# Reading an antibody interface on an ABM domain protein

The target is an ABM domain-containing protein from Sphingomonadales. The binder, an antibody Fv, sits on a mostly helical surface that mixes charged and nonpolar side chains.

Target sequence: MAFSFLSRFRIKGECEDEFLALAREMEVLAQQEPGTLHYKFFRLAEPGMFAVHESFVDQQADEAHMAYAHNRPLIARIVDCMDGAYERELLFDLEPHPKG

Starting heavy and light chains: VH: EVQLVESGPALVKPTQTLTLTCSFSGFSLSADFVEISWIRQPPGKALEWLALIFDVFGRDYITYSSSLKTRLTISKDTSKSQVVLTMTNMDPVDTATYYCARFSHVPGTRAFPIDLWGRGTLVTVSS VL: QPVLTQPPSASGTPGQRVTISCSGSSSNIGSFGASWYQQVPGTAPKLLIYGSGSRASGVPDRFSGSKSATSASLAISGLQSEDEADYYCAALSRSTNEGEVFGGGTKLTVL

Predicted structure:
Amino acid sequence: MAFSFLSRFRIKGECEDEFLALAREMEVLAQQEPGTLHYKFFRLAEPGMFAVHESFVDQQADEAHMAYAHNRPLIARIVDCMDGAYERELLFDLEPHPKG
Amino acid sequence: EVQLVESGPALVKPTQTLTLTCSFSGFSLSADFVEISWIRQPPGKALEWLALIFDVFGRDYITYSSSLKTRLTISKDTSKSQVVLTMTNMDPVDTATYYCARFSHVPGTRAFPIDLWGRGTLVTVSS
Amino acid sequence: QPVLTQPPSASGTPGQRVTISCSGSSSNIGSFGASWYQQVPGTAPKLLIYGSGSRASGVPDRFSGSKSATSASLAISGLQSEDEADYYCAALSRSTNEGEVFGGGTKLTVL
Repeated sequence: MAFSFLSRFRIKGECEDEFLALAREMEVLAQQEPGTLHYKFFRLAEPGMFAVHESFVDQQADEAHMAYAHNRPLIARIVDCMDGAYERELLFDLEPHPKG
Repeated sequence: EVQLVESGPALVKPTQTLTLTCSFSGFSLSADFVEISWIRQPPGKALEWLALIFDVFGRDYITYSSSLKTRLTISKDTSKSQVVLTMTNMDPVDTATYYCARFSHVPGTRAFPIDLWGRGTLVTVSS
Repeated sequence: QPVLTQPPSASGTPGQRVTISCSGSSSNIGSFGASWYQQVPGTAPKLLIYGSGSRASGVPDRFSGSKSATSASLAISGLQSEDEADYYCAALSRSTNEGEVFGGGTKLTVL
């Protein structure tokens, strides 16, 4: 029922400090978004590698998250900070997820 | 050459559906992280944003003007490098020049301005 | 209520410096800066200034921009007859889910 995924990506070394600030800003804003259940960035073990776990009540909530005016410039800057690599894996609950 | 070219009817009757096509060249929606928007301008009046579409890693994201959302549909046809806007139930107050426009991120910044405009197409809705 | 407010008109003589204001709020200009577009009558708009201070490619040095926490300003120094046009400020806004919010435009007349 929830629309969830894990995205993994590399951040350019010269962008890392800015990326960490952008990631923190997006996490704070996500707490205010209806339909966003979980939004958290992680550092991975390999230097320069990061991930974000995103979970939404449905696919429409993900579309709304991407369309919020406050997110669009932040997402664009994060994408500019990426070193080209990007992988996304859909996540499915092991049991039916109650609507949030 | 990087271009946007609008096409569609110059004259529409009230209640009809307007279909506008923006043909673009010289860039990719997915590869360049850009957004295509429709913006209109009634004669002698201000610019009004209508809708946008963009692609992030192969997924389409769409946003509509909240006041016009029930009348608008935006889509893309990747094989033709086109973005299409439809607007239902046209009324004489919808008479305007309709522009296709590109939002483009400025690398190294948070700026995301409209860096490219089509020349616009005048659509007149008869009274 | 317009989200971004511009004076409806401005004027100057060749060589003069003219400024055009754009009044907004912390939720738009303060958060995202502003862009400025020039529209010569009968033509499409053209980007002049983004981020409230950076010039787009090919825009002469005599165009400049600035912002505060709630407003933006476009300045044109060394005014020329070809600068006669409509000028629009624009910004993103946290208080709306619009892709771009435009000011009402300022008609600049070169006397």

All structures here are computer models, and every verdict on binding is a prediction drawn from them, not a measurement. Numbering runs sequentially along each chain. Each step mutates the parent, the best design so far, which is replaced only when a variant outranks it.

## CDR-H2 and neighboring loops

Heavy V56 rests on target M66, while heavy R110 forms a salt bridge with target E25 and lies against L74 and R77. Is a variant with V to L at position 56 and R to P at position 110 worth synthesizing for tighter binding?

Probably not; predicted binding looks unchanged. Heavy L56 still meets M66, and P110 keeps only R77, suggesting that this salt bridge is dispensable.

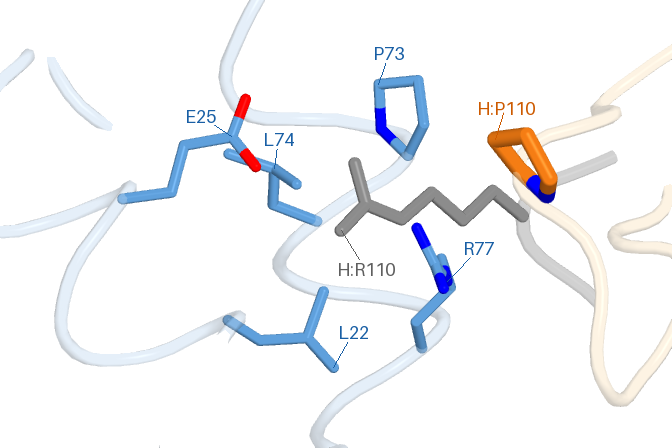
Heavy R to P at position 110 near target E25, L74 and R77, with the old side chain gray, the new one orange and the target blue. The close-ups each come from a single predicted structure, whose polar contacts are dashed; the text follows the consensus of the predictions, so the two can differ.

Heavy F54 touches target M66, and heavy Y61 touches E63 and M66. Does changing F to I at position 54 and Y to D at position 61 sacrifice binding strength?

Yes, predicted strength drops. Heavy I54 only grazes target R72, and D61 keeps M66 but loses E63. A carboxylate near acidic E63 may be unwelcome, though either mutation could be responsible.

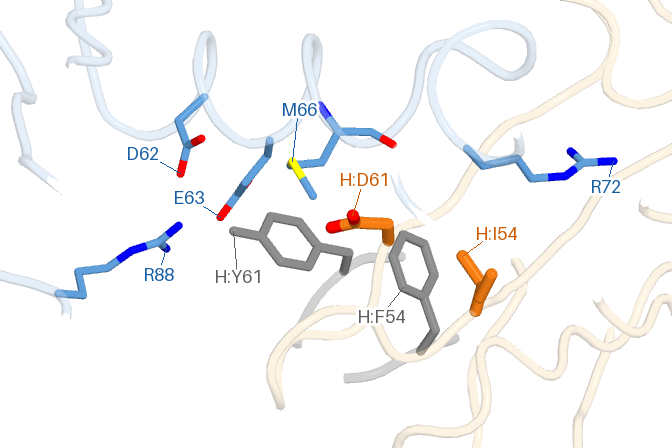
Heavy Y to D at position 61 and F to I at position 54, with target E63, M66 and R72.

Heavy E35 and R59 form salt bridges with target R72 and D62, respectively, and R59 also lies against R88. On a budget reserved for improvements, does E to N at position 35 with R to P at position 59 qualify?

It doesn't; predicted binding falls sharply. Heavy N35 hardly reaches R72, and P59 has no stable contact. Losing both charge pairs is the likely cause, and proline may also distort the loop.

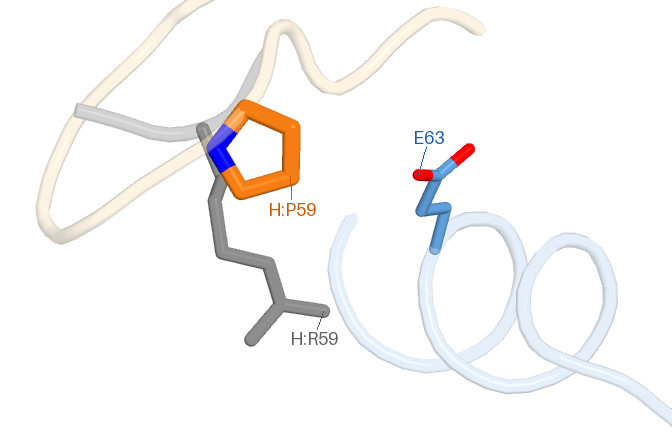
Heavy R to P at position 59 near target E63, with the old binder superimposed on the new pose.

Heavy L52 and T109 only brush target R72 and R77, respectively. Is L to G at position 52 with T to F at position 109 worth making?

No, it is predicted to bind far worse. Neither new residue holds a contact, and light G99 loses its backbone hydrogen bond to R72. Residues that scarcely touch the target may still support those that do.

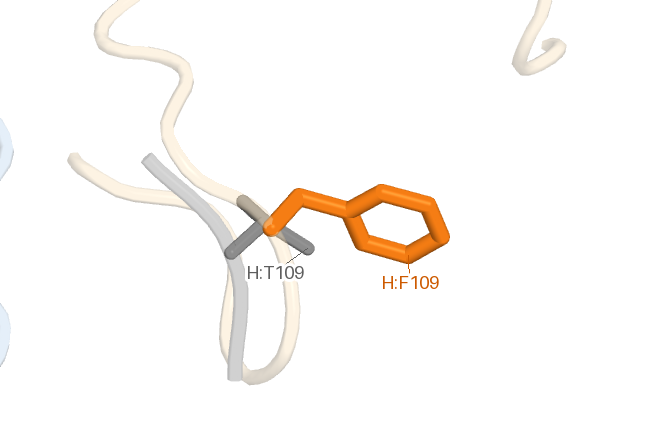
Heavy T to F at position 109, with the old binder superimposed on the new pose and no target residue near enough to draw.

## CDR-H3 and the helix around A76

Heavy T109 skims target R77, and light L92 leans on P73. Does heavy T to V at position 109 with light L to G at position 92 cost binding strength?

Yes, the model predicts weaker binding. Heavy V109 has no lasting contact, and light G92 merely grazes target A69. Glycine has no side chain to cover P73, which may explain part of the loss.

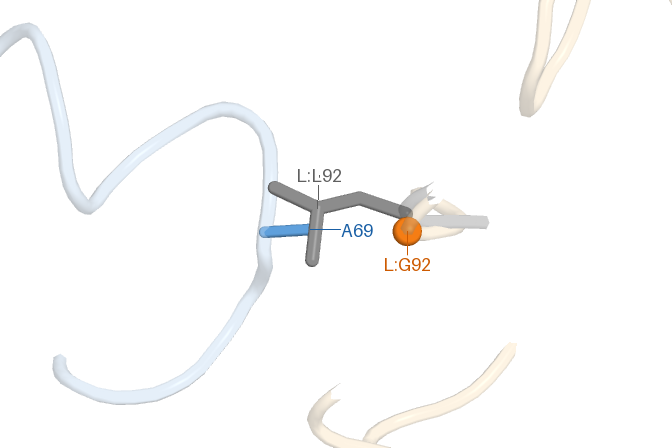
Light L to G at position 92 near target A69, with the old binder superimposed on the new pose.

Heavy H105 spans target A76, R77 and D80, and heavy F112 touches A76. Does H to N at position 105 with F to W at position 112 earn a place in the budget?

It doesn't; computed binding goes down. Heavy N105 retains only R77. W112 adds target P73, but light F32 loses it, so the larger ring may be displacing a neighbor.

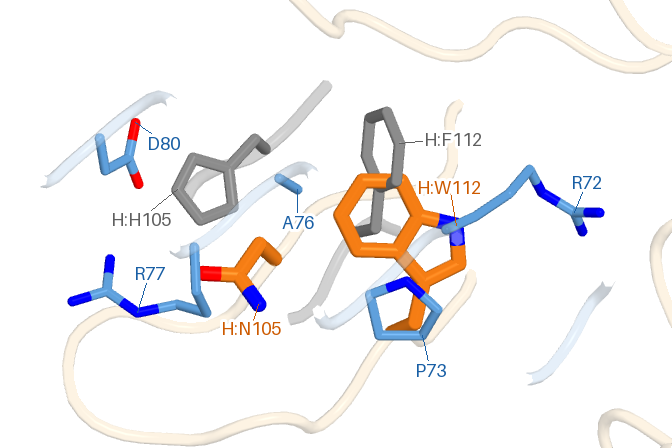
Heavy H to N at position 105 and F to W at position 112, with target P73, A76, R77 and D80.

Heavy L52 sits at the edge of target R72, and heavy P107 at the edge of D80. Is L to K at position 52 with P to Y at position 107 worth synthesizing?

No, it is expected to bind worse. Heavy Y107 lies against D80 and hydrogen-bonds to target K12, but heavy K52 puts a positive charge beside R72. Light G99 again loses its bond to R72, hinting that the leucine helps seat this arginine.

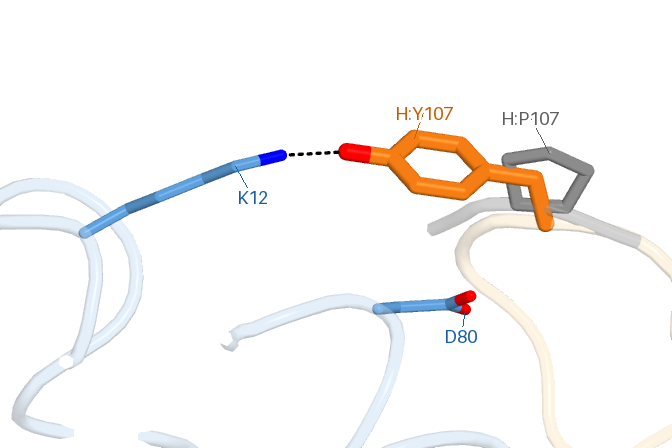
Heavy P to Y at position 107, with target K12 and D80.

Heavy H105 covers target A76, R77 and D80, whereas light S31 has no steady partner. Does heavy H to Y at position 105 with light S to R at position 31 sacrifice strength?

No, predicted strength improves, and this variant becomes the parent. Heavy Y105 keeps those contacts and adds a hydrogen bond to D80, while light R31 just reaches target E25. A ring tipped with a hydroxyl seems well matched to this spot, although both mutations may contribute.

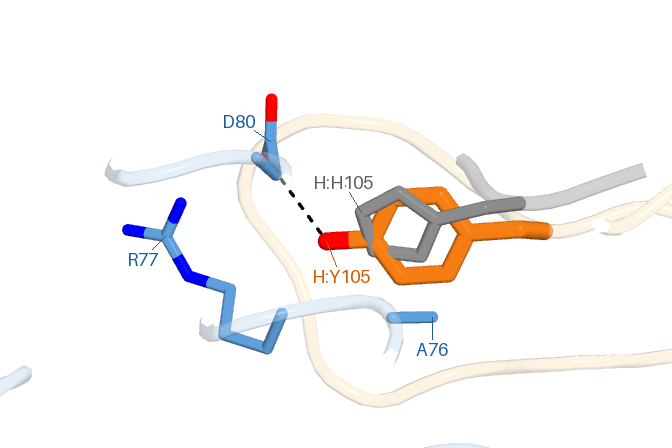
Heavy H to Y at position 105, with target A76, R77 and D80.

Heavy F57 nestles against target M66, V79 and Y86, and the backbone of heavy G108 hydrogen-bonds to D80. Does F to Y at position 57 with G to I at position 108 qualify for the budget?

It doesn't; predicted binding is far worse. The model cannot place this variant reliably, so its contacts are unknown. A hydroxyl in a greasy patch, or bulk where the loop needs glycine, could be at fault.

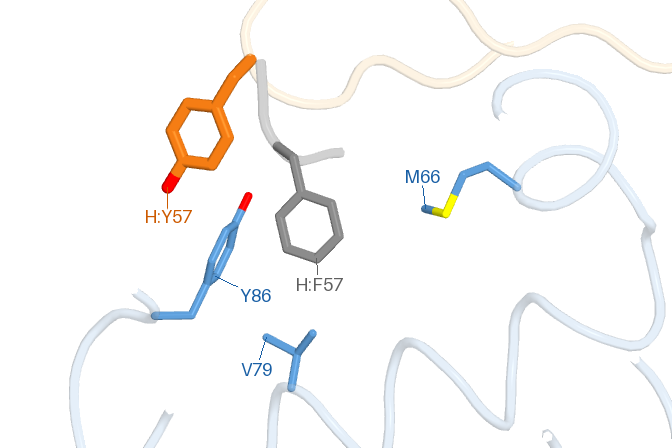
Heavy F to Y at position 57 near target M66, V79 and Y86, with the variant superimposed on the parent's pose.

## Around E63 and M66

Heavy Y61 lies on target E63 and M66, while heavy R110 pairs with E25 and touches L22 and L74. Is Y to F at position 61 with R to H at position 110 worth making?

Probably not; modeled binding stays about level. Heavy F61 keeps the same partners, so the hydroxyl seems unnecessary. H110 hydrogen-bonds to target E18 and touches R77, while light R94 picks up the salt bridge with E25, perhaps compensating.

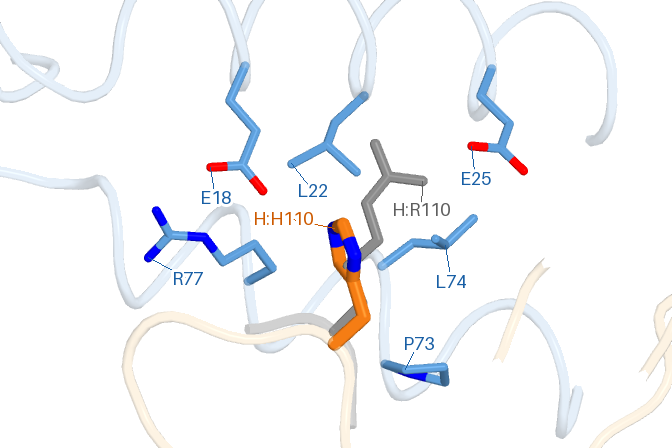
Heavy R to H at position 110, with target E18, E25, L74 and R77.

Heavy Y61 contacts target E63 and M66, and heavy F103 grazes R72. Does Y to K at position 61 with F to V at position 103 give up binding strength?

Yes, predicted strength declines. Heavy K61 adds target A67 but forms no salt bridge with E63, and V103 still grazes R72. The contacts do not explain the loss; charge may suit position 61 poorly, or the smaller valine may loosen the binder's own packing.

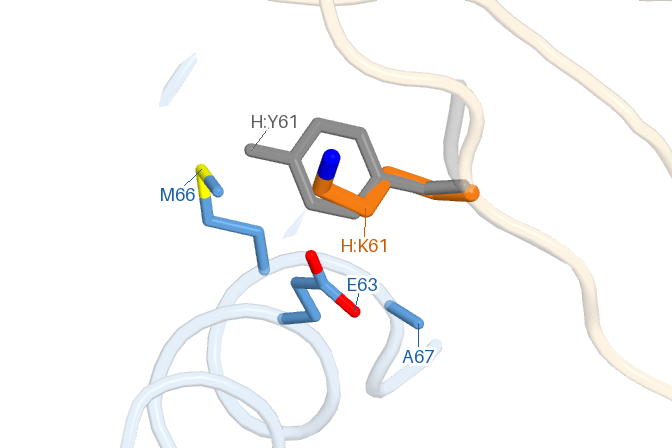
Heavy Y to K at position 61, with target E63, M66 and A67.

Heavy V56 and Y61 both touch target M66, and Y61 also meets E63. Does V to I at position 56 with Y to I at position 61 merit the budget?

It qualifies; predicted binding goes up, making this the new parent. Heavy I56 lightly touches M66 and I75, while I61 covers E63, M66 and A67. Lysine reached those same residues, so isoleucine's uncharged surface may be what matters, though the effect of I56 cannot be separated.

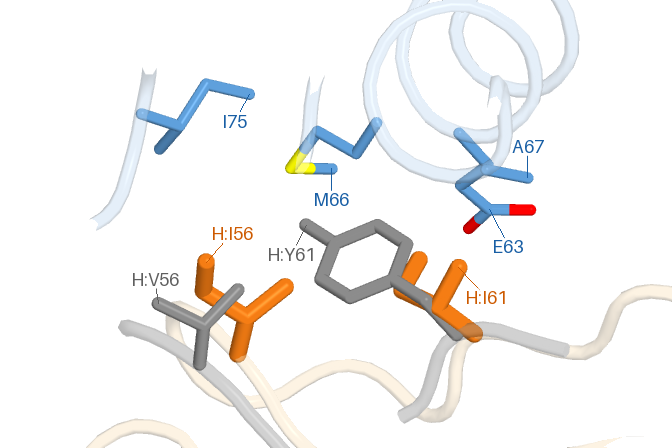
Heavy Y to I at position 61 and V to I at position 56, with target E63, M66, A67 and I75.

## The light-chain loops and CDR-H3

Light F32 rests on target H70, and light L92 on A69 and P73. Is F to L at position 32 with L to S at position 92 worth synthesizing?

No, it is predicted to bind much worse. Light L32 touches A69 and H70, but S92 keeps only A69. As with glycine, a small residue at position 92 gives up P73, which suggests a need for nonpolar bulk there.

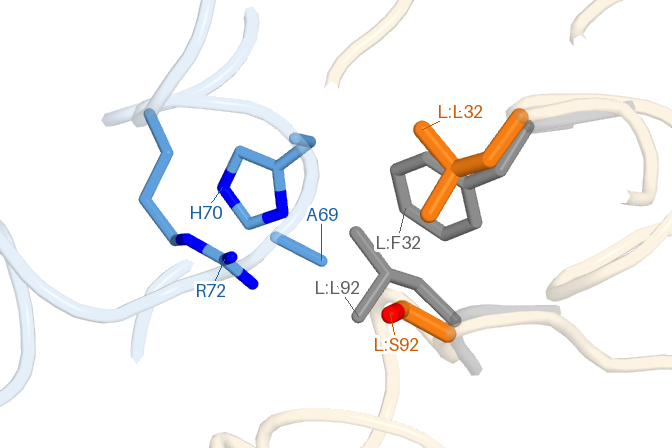
Light L to S at position 92 and F to L at position 32 near target A69, H70 and R72, with the old binder superimposed on the new pose.

Heavy Y105 lies along target A76, R77 and D80, hydrogen-bonding to the last, and heavy F112 covers R72 and P73. Does Y to F at position 105 with F to E at position 112 sacrifice strength?

Yes, a great deal of predicted strength is lost. Heavy F105 shifts to R72, P73 and A76, and neither it nor heavy G108 bonds to D80. E112 gains a salt bridge with R72, apparently too little to offset the lost hydrogen bonds and aromatic packing.

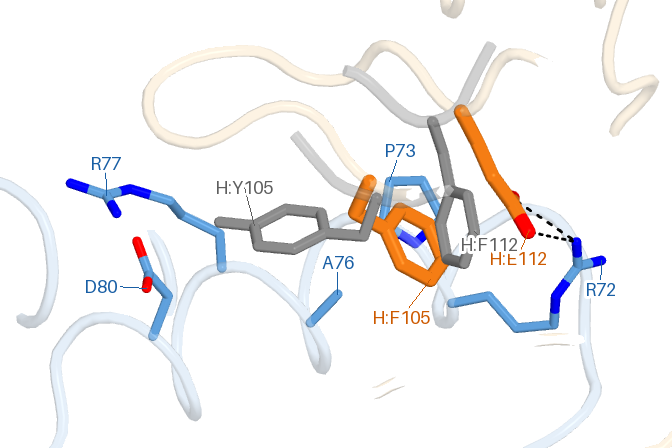
Heavy Y to F at position 105 and F to E at position 112, with target R72, P73, A76 and D80.

Heavy I56 brushes target M66 and I75, while light R94 touches L29 and hydrogen-bonds to Q32. Does heavy I to L at position 56 with light R to S at position 94 qualify for the budget?

It doesn't; computed binding is flat. Heavy L56 settles on M66, and light S94 on target H70. The arginine's contacts seem to add little in this parent.

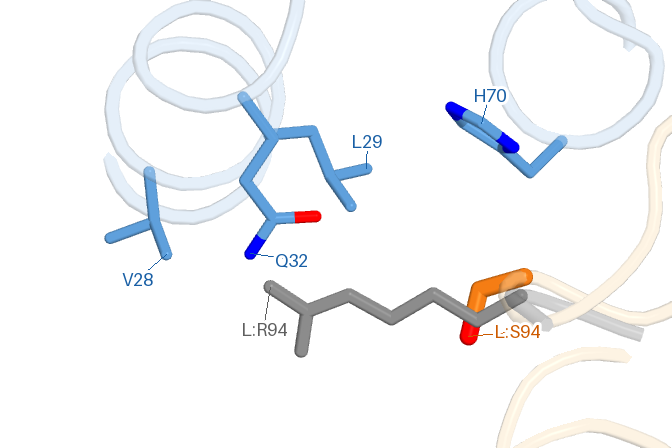
Light R to S at position 94, with target L29, Q32 and H70.

Heavy R110 pairs with target E25 and touches L22 and L74, while light F32 sits on H70. Is heavy R to L at position 110 with light F to L at position 32 worth making?

Yes, likely worth it: predicted binding improves, and the variant becomes the parent. Heavy L110 lies against L74 and R77, and light L32 against H70 and P73. Both light R31 and R94 pair with E25, which may free position 110 for nonpolar packing. Light L32's earlier poor showing may therefore reflect the serine that accompanied it.

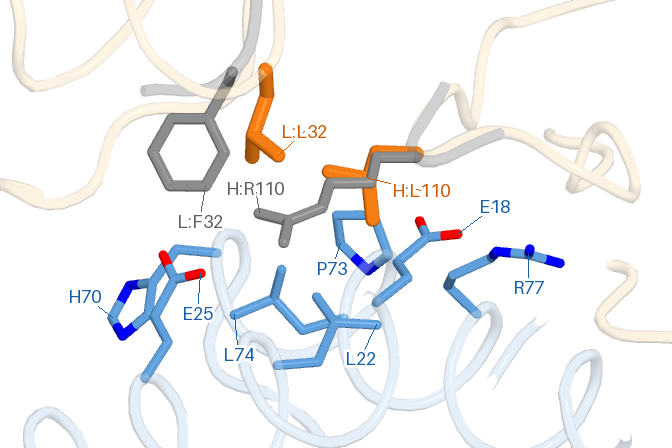
Heavy R to L at position 110 and light F to L at position 32, with target E25, H70, P73, L74 and R77.

Heavy Y105 covers target A76 and R77 and hydrogen-bonds to D80, while light R94 pairs with E25 and touches H70. Does heavy Y to R at position 105 with light R to S at position 94 cost binding strength?

Yes, predicted strength falls steeply. Heavy R105 forms a salt bridge with D80 but sits close to positive R77, and light S94 keeps only H70. Serine was tolerated earlier, which points toward repulsion at position 105, although this time it also removes a salt bridge.

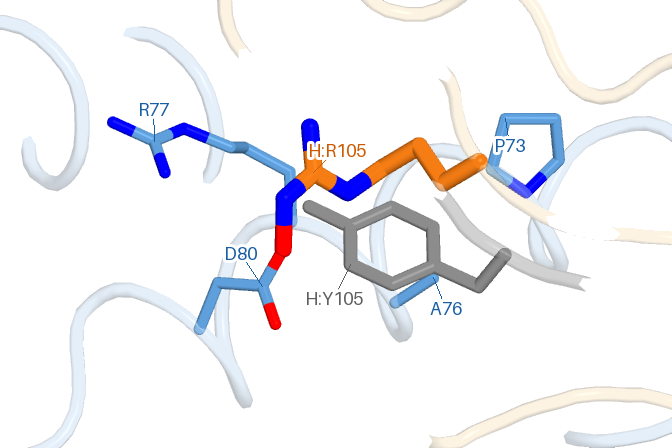
Heavy Y to R at position 105, with target A76, R77 and D80.

## What this target wants

The best design carries heavy I56, I61, Y105 and L110 with light R31 and L32. Its modeled interface is confident, and it is predicted to bind far better than the starting design.

Final sequences: VH: EVQLVESGPALVKPTQTLTLTCSFSGFSLSADFVEISWIRQPPGKALEWLALIFDIFGRDIITYSSSLKTRLTISKDTSKSQVVLTMTNMDPVDTATYYCARFSYVPGTLAFPIDLWGRGTLVTVSS VL: QPVLTQPPSASGTPGQRVTISCSGSSSNIGRLGASWYQQVPGTAPKLLIYGSGSRASGVPDRFSGSKSATSASLAISGLQSEDEADYYCAALSRSTNEGEVFGGGTKLTVL

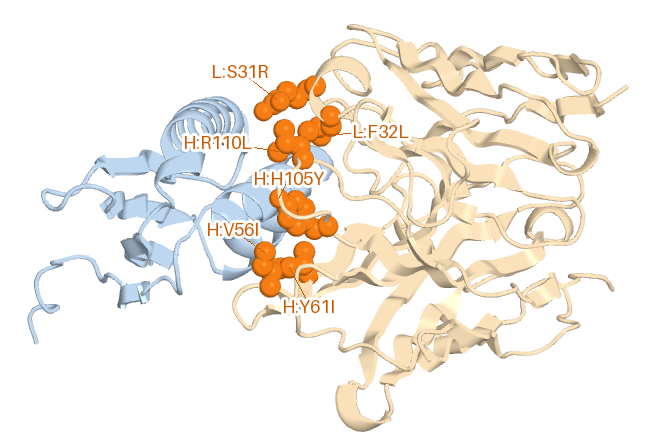
The final complex, with the target pale blue, the binder pale orange and the side chains that differ from the start as orange spheres.

Because the mutations came in pairs, individual preferences remain inferences. The predictions favor charged partners for the target's exposed charges: heavy E35 for R72, heavy R59 for D62 and E63, and light R31 and R94 for E25. At D80 they favor hydrogen bonds from heavy Y105 and the backbone of heavy G108.

Elsewhere they favor nonpolar side chains: heavy F57 and I61 around target M66, heavy L52 and F54 against R72, heavy L110 on L74, and heavy F112 with light L32 and L92 around P73. Heavy positions 56 and 110 appear the most tolerant. The predictions argue against charge at heavy position 61, small residues at light position 92, replacing heavy L52 or T109, and positive side chains beside target R72 or R77.